# Designing a nanobody against FliS

The target is the flagellar secretion chaperone FliS from Psychromonas.

Target sequence: MRRSLQQYKNSSMNNIEQADPHTLVSLIMQHIQGNLAGAKGAIERKEIENRNTMLTRVIGLIGELQNSLDMEKGGEISTNLYDLYAYMIRRVNQATRHNDAEPLTEVLKLITEIKSGWDGIPLDIRQQYNR

Starting nanobody, numbered sequentially along the chain: QVQLQESGGGLVQAGGSLRLSCAASGTILRSNVVGWYRQAPGKEREFVAAIFPAGSIIYADSVKGRFTISRDNAKNTVYLQMNSLKPEDTAVYYCAVNRLKFGFSGEYYYWGQGTQVTVSS

This is the structural model for those sequences.
């Protein structure tokens, strides 16, 4: 009983800083957010080369999220996320072609909502994935 | 059974360079996320850099521009080139391998043994 409670407290305090898969996905999403915000600024300042560098990073990172999907075990959820990531990539490309920040604002909102859901998964569920 | 072997650590003066290596058996490094982490005495282990299966790379802000992660798939080895080293970079550096899969299936990760990097002022 006491060991179980102490293990629960330790798990809730310590495992988020590790290399677990949940933390890595959250880091990808954080980097997508930062590069989208930076690219919107680059569009505003007409910094075409900086825009391209940041948006190329965004496309690559969204691709890593797509590549991480378990299409065999995830069923409809994985299919829906795959399509959503593909849509986000298309909108990022549209921003590049038209030097338009509005598609990036949309993608930033979408990735933020996905990240909010991802970060809300309880720690004890996250440790099941680590096994 | 995954075995990770880190090497390349040592003592270097500030401003110097080191290259860390992480080698594994099999093809584990090209199919998974490979990350470098570090832990200084009395501190929590922190993220340094990662390279992803499709080749995307992320760095911690504290090392961006100074460190470069790369992968040689033929040698099944991931490298961390550390330039412009600072005393604050002193830590044990760990290689970690992580199978990144979204879903409810079990994911796994493995740590290496660690290699000491000491940067003298």
């Amino acid at each position: 009983m006491r060991r179980s409670l102490q293990q629960y407290k330790n798990s809730s305090m310590n495992n988020i800083e590790q290399a677990d898969p949940h933390t890595l996905v959250s880091l990808i999403m954080q980097h997508i957010q930062g590069n989208l915000a930076g690219a919107k600024g680059a569009i505003e300042r007409k910094e075409i080369e900086n825009r391209n560098t940041m948006l190329t990073r965004v496309i690559g990172l969204i691709g890593e999220l797509q590549n991480s999907l378990d299409m065999e075990k995830g069923g409809e959820i994985s299919t829906n996320l795959y399509d959503l990531y593909a849509y986000m990539i298309r909108r990022v490309n549209q921003a590049t072609r038209h030097n338009d920040a509005e598609p990036l604002t949309e993608v930033l909102k979408l990735i933020t909502e996905i990240k909010s859901g991802w970060d809300g998964i309880p720690l004890d569920i996250r440790q099941q994935y680590n096994r | 059974q995954v075995q990770l072997q880190e090497s390349g650590g040592g003592l270097v003066q500030a401003g110097g360079s080191l290259r860390l290596s992480c080698a594994a058996s099999g093809t584990i490094l090209r199919s998974n996320v490979v990350g470098w982490y570090r832990q200084a005495p009395g501190k929590e282990r922190e993220f340094v850099a990662a390279i992803f299966p499709a080749g995307s790379i992320i760095y911690a802000d504290s090392v961006k521009g100074r460190f470069t992660i790369s992968r040689d798939n033929a040698k099944n080895t991931v490298y961390l080139q550390m330039n412009s080293l600072k005393p604050e970079d002193t830590a044990v550096y760990y290689c970690a391998v992580n199978r990144l899969k979204f879903g409810f299936s079990g994911e796994y990760y493995y740590w290496g043994q660690g290699t000491q990097v000491t940067v003298s002022s």

All structures here are models, and every effect on binding is estimated from them without any experimental test.

## CDR3 near target L24 and W118

Step 1 makes N98F + F102M in CDR3, and computed binding goes up. Binder N98 hydrogen-bonds to the backbone of target A19 and packs against P21 and L24, whereas F98 rests against A19 in this model. Binder M102 keeps the backbone hydrogen bond to target S68 and the contact with W118, but trades L69 and L81 for V25 and L65. A flexible methionine may fit this greasy patch better than a rigid ring, though neither substitution is tested alone. The pair becomes the baseline, the design each new step builds on and is compared with.

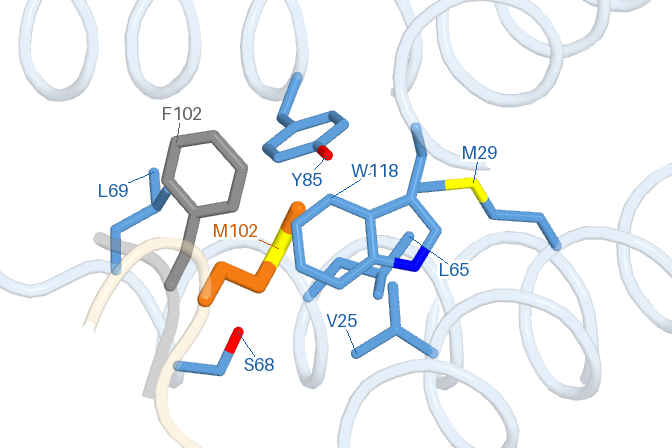
F102M among target V25, L65, S68 and W118, with the old side chain gray, the new one orange and target residues blue. In every panel, a dashed line is a polar contact in that particular model; the text counts only contacts that most of the models share.

## CDR2 along target E64

Step 2, F52L in CDR2, is predicted to bind more tightly. The leucine packs against target I28 and E64 just as the phenylalanine does. Meanwhile binder L100 leaves target V25 for I28 and E64, and binder M102 gains a hydrogen bond to target S68. The smaller side chain probably lets CDR3 settle in beside it. L52 joins the baseline.

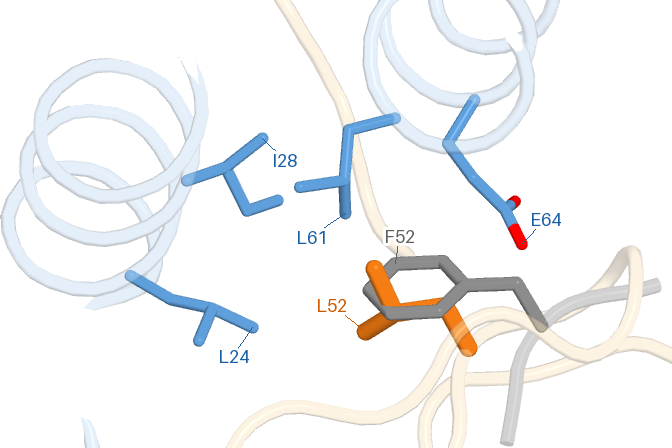
F52L beside target L24, I28, L61 and E64.

With L52R + Y59N in step 3, both in CDR2, the nanobody is far less likely to bind, by the model. No reliable pose emerges, so there are no new contacts to read. Binder Y59 only grazes target H31 in the baseline, which makes a charge forced against target I28 the likelier culprit, although the pair is not separated.

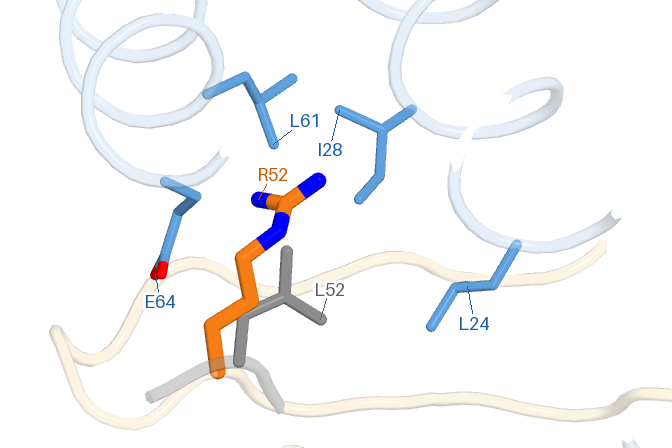
L52R, laid onto the earlier design's pose, near target L24, I28, L61 and E64.

Step 4 tries S56D in CDR2, and computed binding goes down sharply. Binder S56 hydrogen-bonds to the backbone of target G60 and, through both side chain and backbone, to E64. The aspartate loses these bonds and simply packs against target L61. A carboxylate cannot donate a hydrogen bond as the hydroxyl does, and it presumably repels E64 as well.

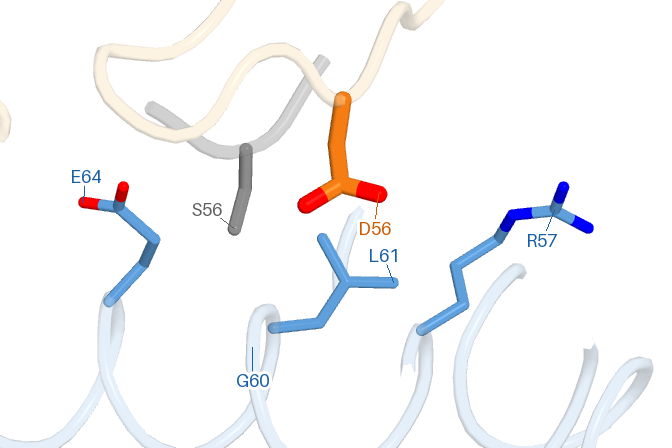
S56D with target R57, G60, L61 and E64.

## CDR3 and the CDR2 turn

In step 5, F98Y in CDR3 leaves computed binding about the same. By now binder F98 lies against target P21 and L24, and the tyrosine does likewise. The ring seems to do the work, and the added hydroxyl finds no partner. The baseline keeps F98.

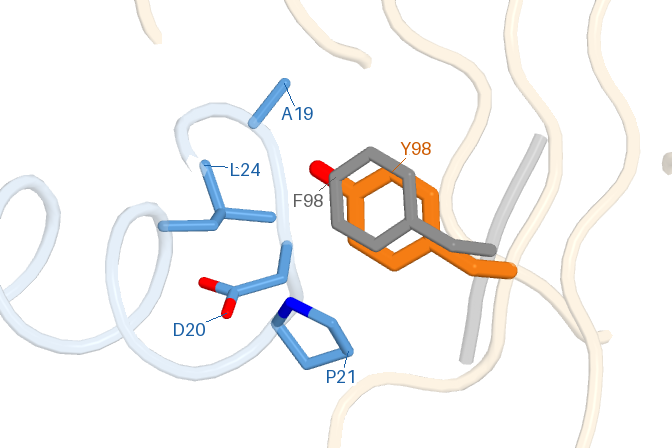
F98Y next to target A19, D20, P21 and L24.

Step 6 combines P53I in CDR2 with G103N in CDR3 and is predicted to bind much more weakly. Binder I53, like the proline, only brushes target E64, while binder N103 packs against target D70 in place of the glycine's faint contact with W118. The pose shifts, and binder L100 loses target I28 and E64. Proline and glycine both shape loops, so either substitution could have disturbed the backbone.

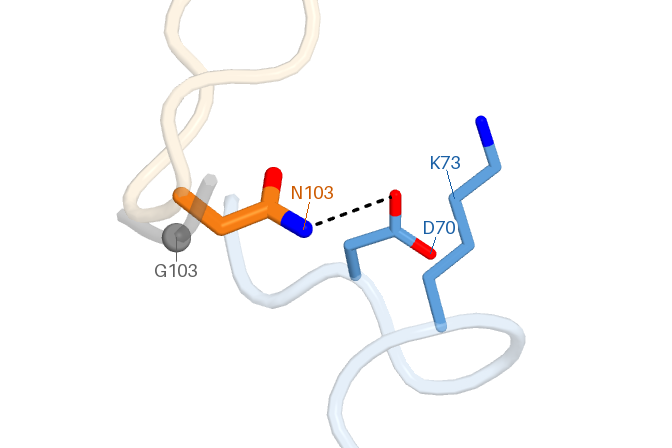
G103N beside target D70 and K73.

Computed binding goes down in step 7, with R99I + F104Y in CDR3. Binder R99 lightly touches target P21 and binder F104 packs against target Y129, but neither replacement holds a steady contact. The nanobody moves, its framework E44 reaching target Q18 while binder L100 loses target I28 and E64 and binder M102 loses target M29. New contacts at the edge apparently do not pay for those lost at the center.

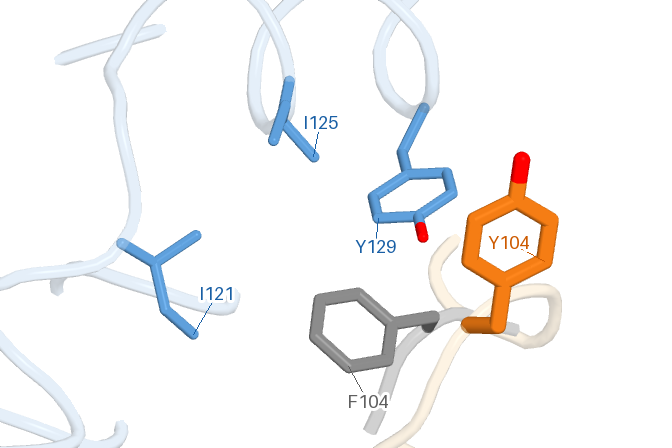
F104Y with target I121, I125 and Y129.

Step 8 takes F104Y alone, and computed binding is essentially unchanged. The ring exchanges target Y129 for K73, with no other contacts changing. That points to R99I, alone or in combination, as the cause of the previous loss, perhaps through the shape of the loop. The baseline stays as it is.

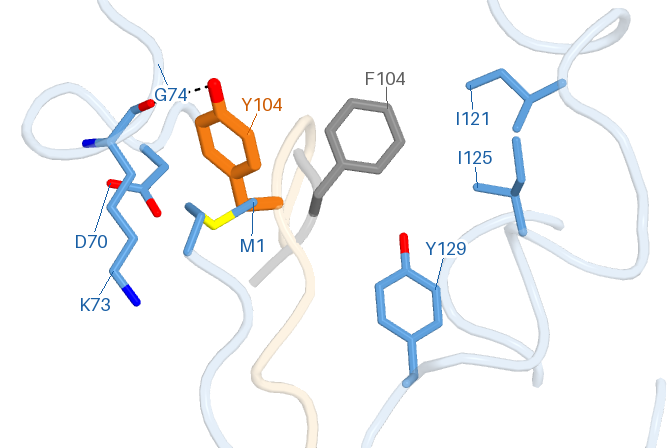
F104Y near target D70, K73, G74 and Y129.

Step 9, P53R + G55S in the CDR2 turn, makes the design much less likely to bind, by the model. Binder R53 gains a backbone hydrogen bond to target E64, but S55 loses the one the glycine makes. Binder S56 also loses its bond to target G60 and its backbone bond to E64. The turn probably needs its proline, its glycine or both to line up these backbone groups.

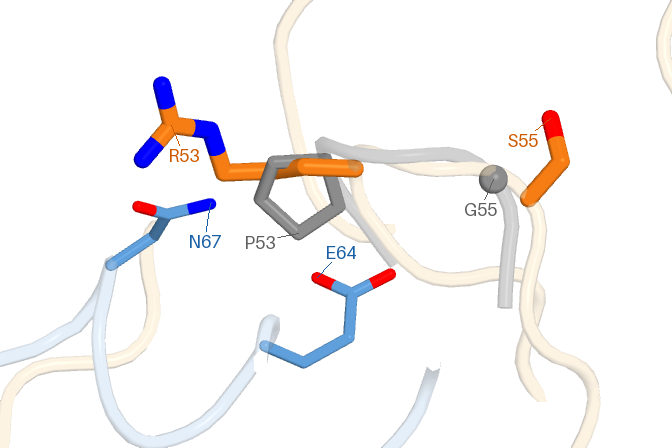
P53R + G55S beside target E64 and N67.

Step 10 pairs A54L in CDR2 with F104G in CDR3, and the result is predicted to bind more tightly. Binder L54 keeps the alanine's backbone hydrogen bond to target E64 and adds packing against E64 and N67. Binder G104 gives up the ring's packing on target Y129, only skimming it and D70, and binder M102 loses a hydrogen bond to target S68. The leucine's added surface is a plausible source of the gain, but it is not isolated. Both substitutions enter the baseline.

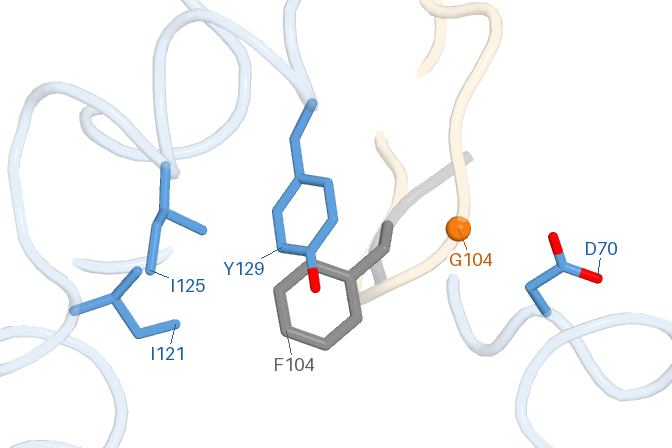
F104G with target D70, I121, I125 and Y129.

## CDR3 and CDR1 near target L24 and D70

With R99I + L100E in CDR3, step 11 sends computed binding far down. Binder L100 sits among target L24, V25, I28 and S68, whereas the glutamate makes no lasting contact, and I99 loses the arginine's light touch on target P21. The pose changes, and binder M102 comes away from target V25, M29 and L65. Burying a carboxylate here should be costly, but R99I is already under suspicion and may contribute.

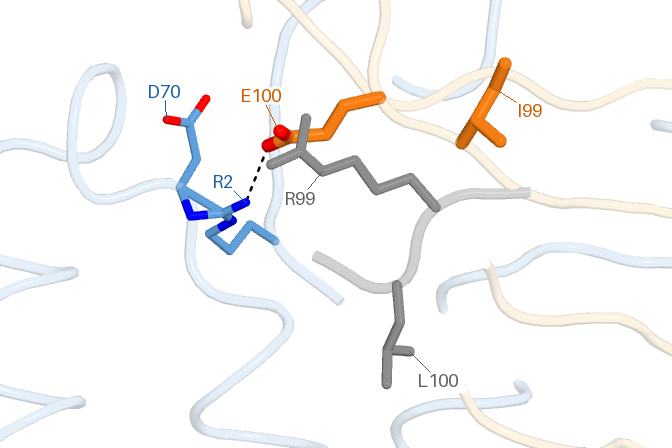
L100E + R99I near target R2 and D70, with the old binder laid onto the new pose.

Step 12 makes L100K on its own, and it too is predicted to bind much more weakly. The lysine barely reaches target S68 and loses the leucine's hydrophobic partners. In the shifted pose, binder M102 loses target M29, L65 and the backbone pairing with S68. Neither charge has fared well at binder position 100, which suggests that this patch needs a nonpolar side chain.

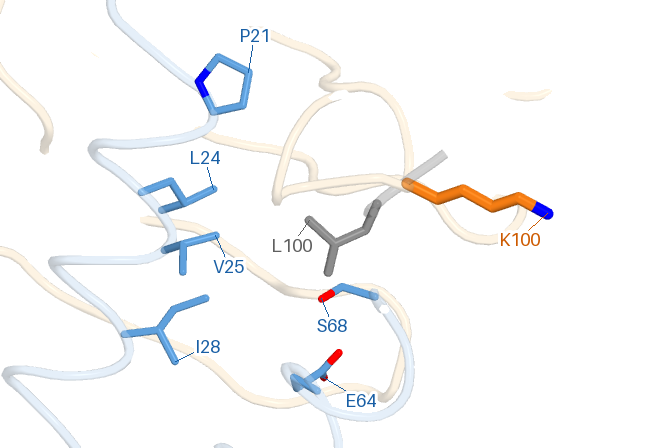
L100K among target P21, L24, V25, I28, E64 and S68.

G104V in CDR3, step 13, makes no appreciable difference to computed binding. The glycine skims target D70 and Y129, and the valine only Y129. This peripheral position appears to accept quite different side chains, and the baseline retains G104.

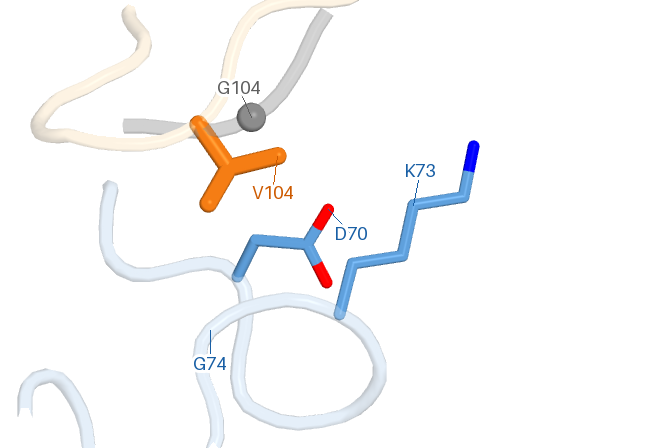
G104V near target D70, K73 and G74.

Step 14 puts V33K into CDR1, and the nanobody becomes far less likely to bind, by the model. Binder V33 packs against target L24, and with lysine no dependable pose is found. A long, charged side chain probably cannot be accommodated where a compact one meets that leucine.

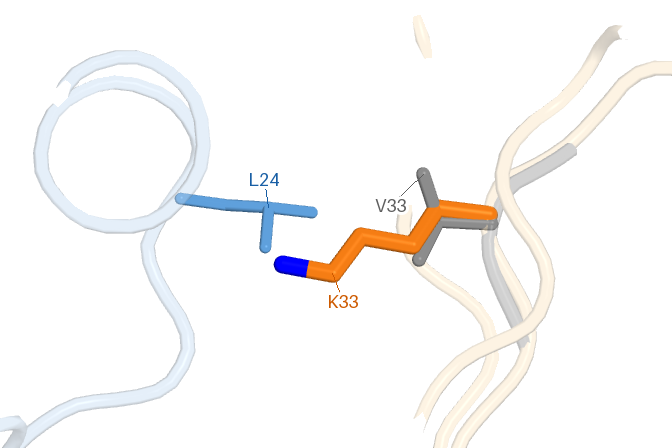
V33K, laid onto the earlier design's pose, beside target L24.

## The flanks of CDR2 and CDR3

In step 15, Y59S in CDR2 + S105R in CDR3 leaves computed binding roughly level. Binder S59 makes a backbone hydrogen bond to target H31, which the tyrosine only grazes. Binder position 105 exchanges a glancing contact with target K73 for one with Y129. Neither side chain appears to carry much of the interface, and the pair is not kept.

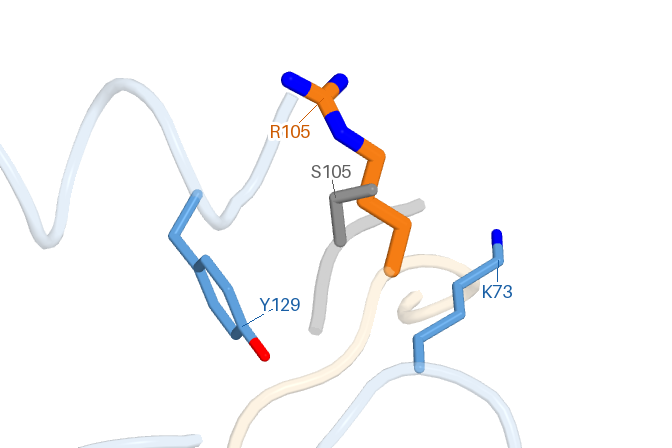
S105R with target K73 and Y129.

Step 16 trims CDR3 with E107S + Y109A, and computed binding goes up. Binder S107 still packs against target P21 but lacks the glutamate's backbone bond to target R131, while binder position 109 has no steady contact before or after. The pose adjusts: binder L100 leaves target I28 and S68 for P21, and binder M102 gains packing on target S68 and a backbone pairing with D70. The benefit may be indirect, with smaller side chains letting the loop reseat. The pair is carried into the baseline.

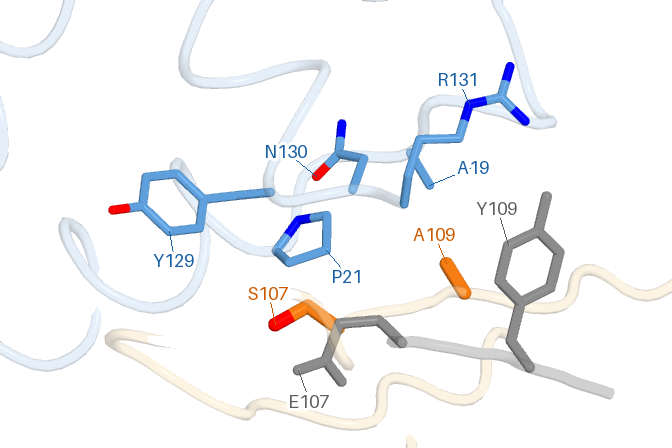
E107S + Y109A near target A19, P21, Y129, N130 and R131.

Step 17, I57T in CDR2 + G103L in CDR3, is predicted to bind about as tightly as the baseline. Binder position 57 makes no steady contact either way. Where the glycine only brushes the surface, binder L103 pairs its backbone with target G74 and packs against I77 and L81. The contacts do not explain why this brings no gain, and the baseline is unchanged.

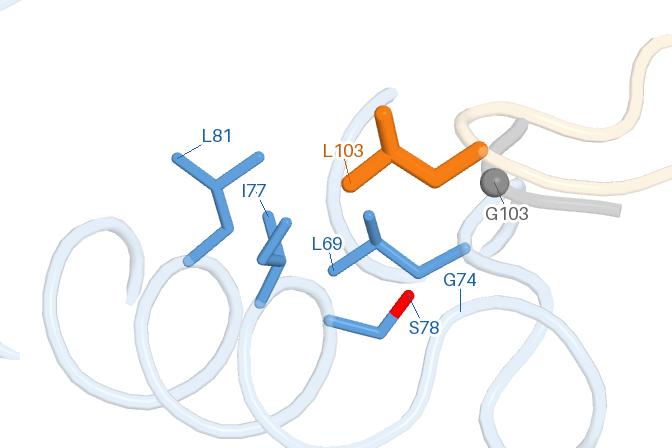
G103L among target L69, G74, I77, S78 and L81.

For L52Y + L54H in CDR2, step 18, computed binding goes down steeply. Both residues keep their contacts, while binder Y52 adds a hydrogen bond to the backbone of target L24 and binder H54 adds one to target N67. The pose shifts, however. Renewed crowding at binder position 52 would fit the earlier preference for leucine over phenylalanine, but the histidine may share the blame.

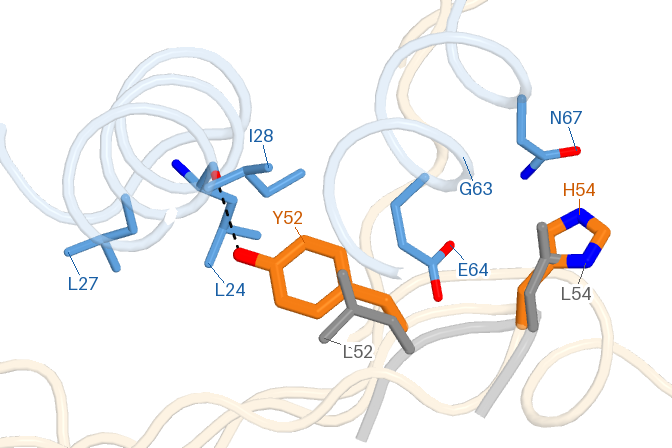
L52Y + L54H with target L24, L27, I28, G63, E64 and N67.

## The assembled interface

The best design is the baseline from step 16, carrying F52L + A54L + N98F + F102M + F104G + E107S + Y109A. It is predicted to bind much more tightly than the starting nanobody, and its modeled interface is confident.

Final sequence: QVQLQESGGGLVQAGGSLRLSCAASGTILRSNVVGWYRQAPGKEREFVAAILPLGSIIYADSVKGRFTISRDNAKNTVYLQMNSLKPEDTAVYYCAVFRLKMGGSGSYAYWGQGTQVTVSS

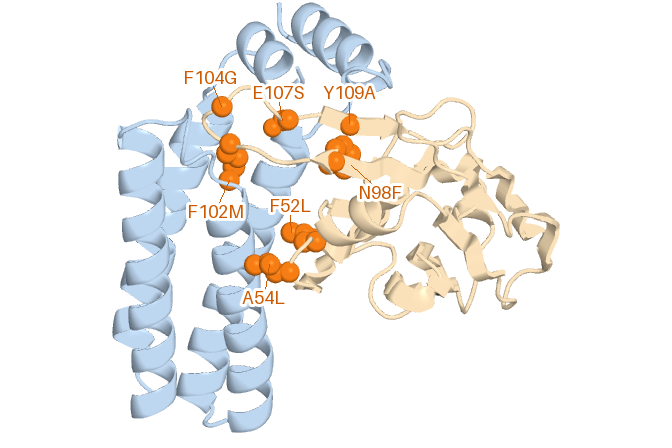
The whole final complex, with the target pale blue, the binder pale orange and the side chains that differ from the start as orange spheres.

## What FliS wants from a binder

The predictions favor nonpolar cover over target P21, L24, V25, L27 and I28. On the binder, that means a compact V33, an aromatic ring at 98, leucine at 100 and leucine in preference to phenylalanine at 52, supported by F47 and I58. Binder M102 extends this cover toward target W118 while its backbone pairs with S68 and D70.

Around target G60 and E64, the models favor a precisely shaped CDR2 turn: P53 and G55 retained, a small hydrogen-bond donor at 56, and leucine at 54 reaching target N67. At the edge, binder position 104 is permissive, and small residues at 107 and 109 are favored as a pair.

The substitutions to avoid, by these predictions, are those that bring a charge to binder positions 33, 56 or 100, and probably 52. Replacing R99 also looks risky, although it is never tested alone. Added hydrogen bonds or peripheral contacts do not by themselves improve computed binding, which tends to fall when the central packing or the CDR2 turn is disturbed.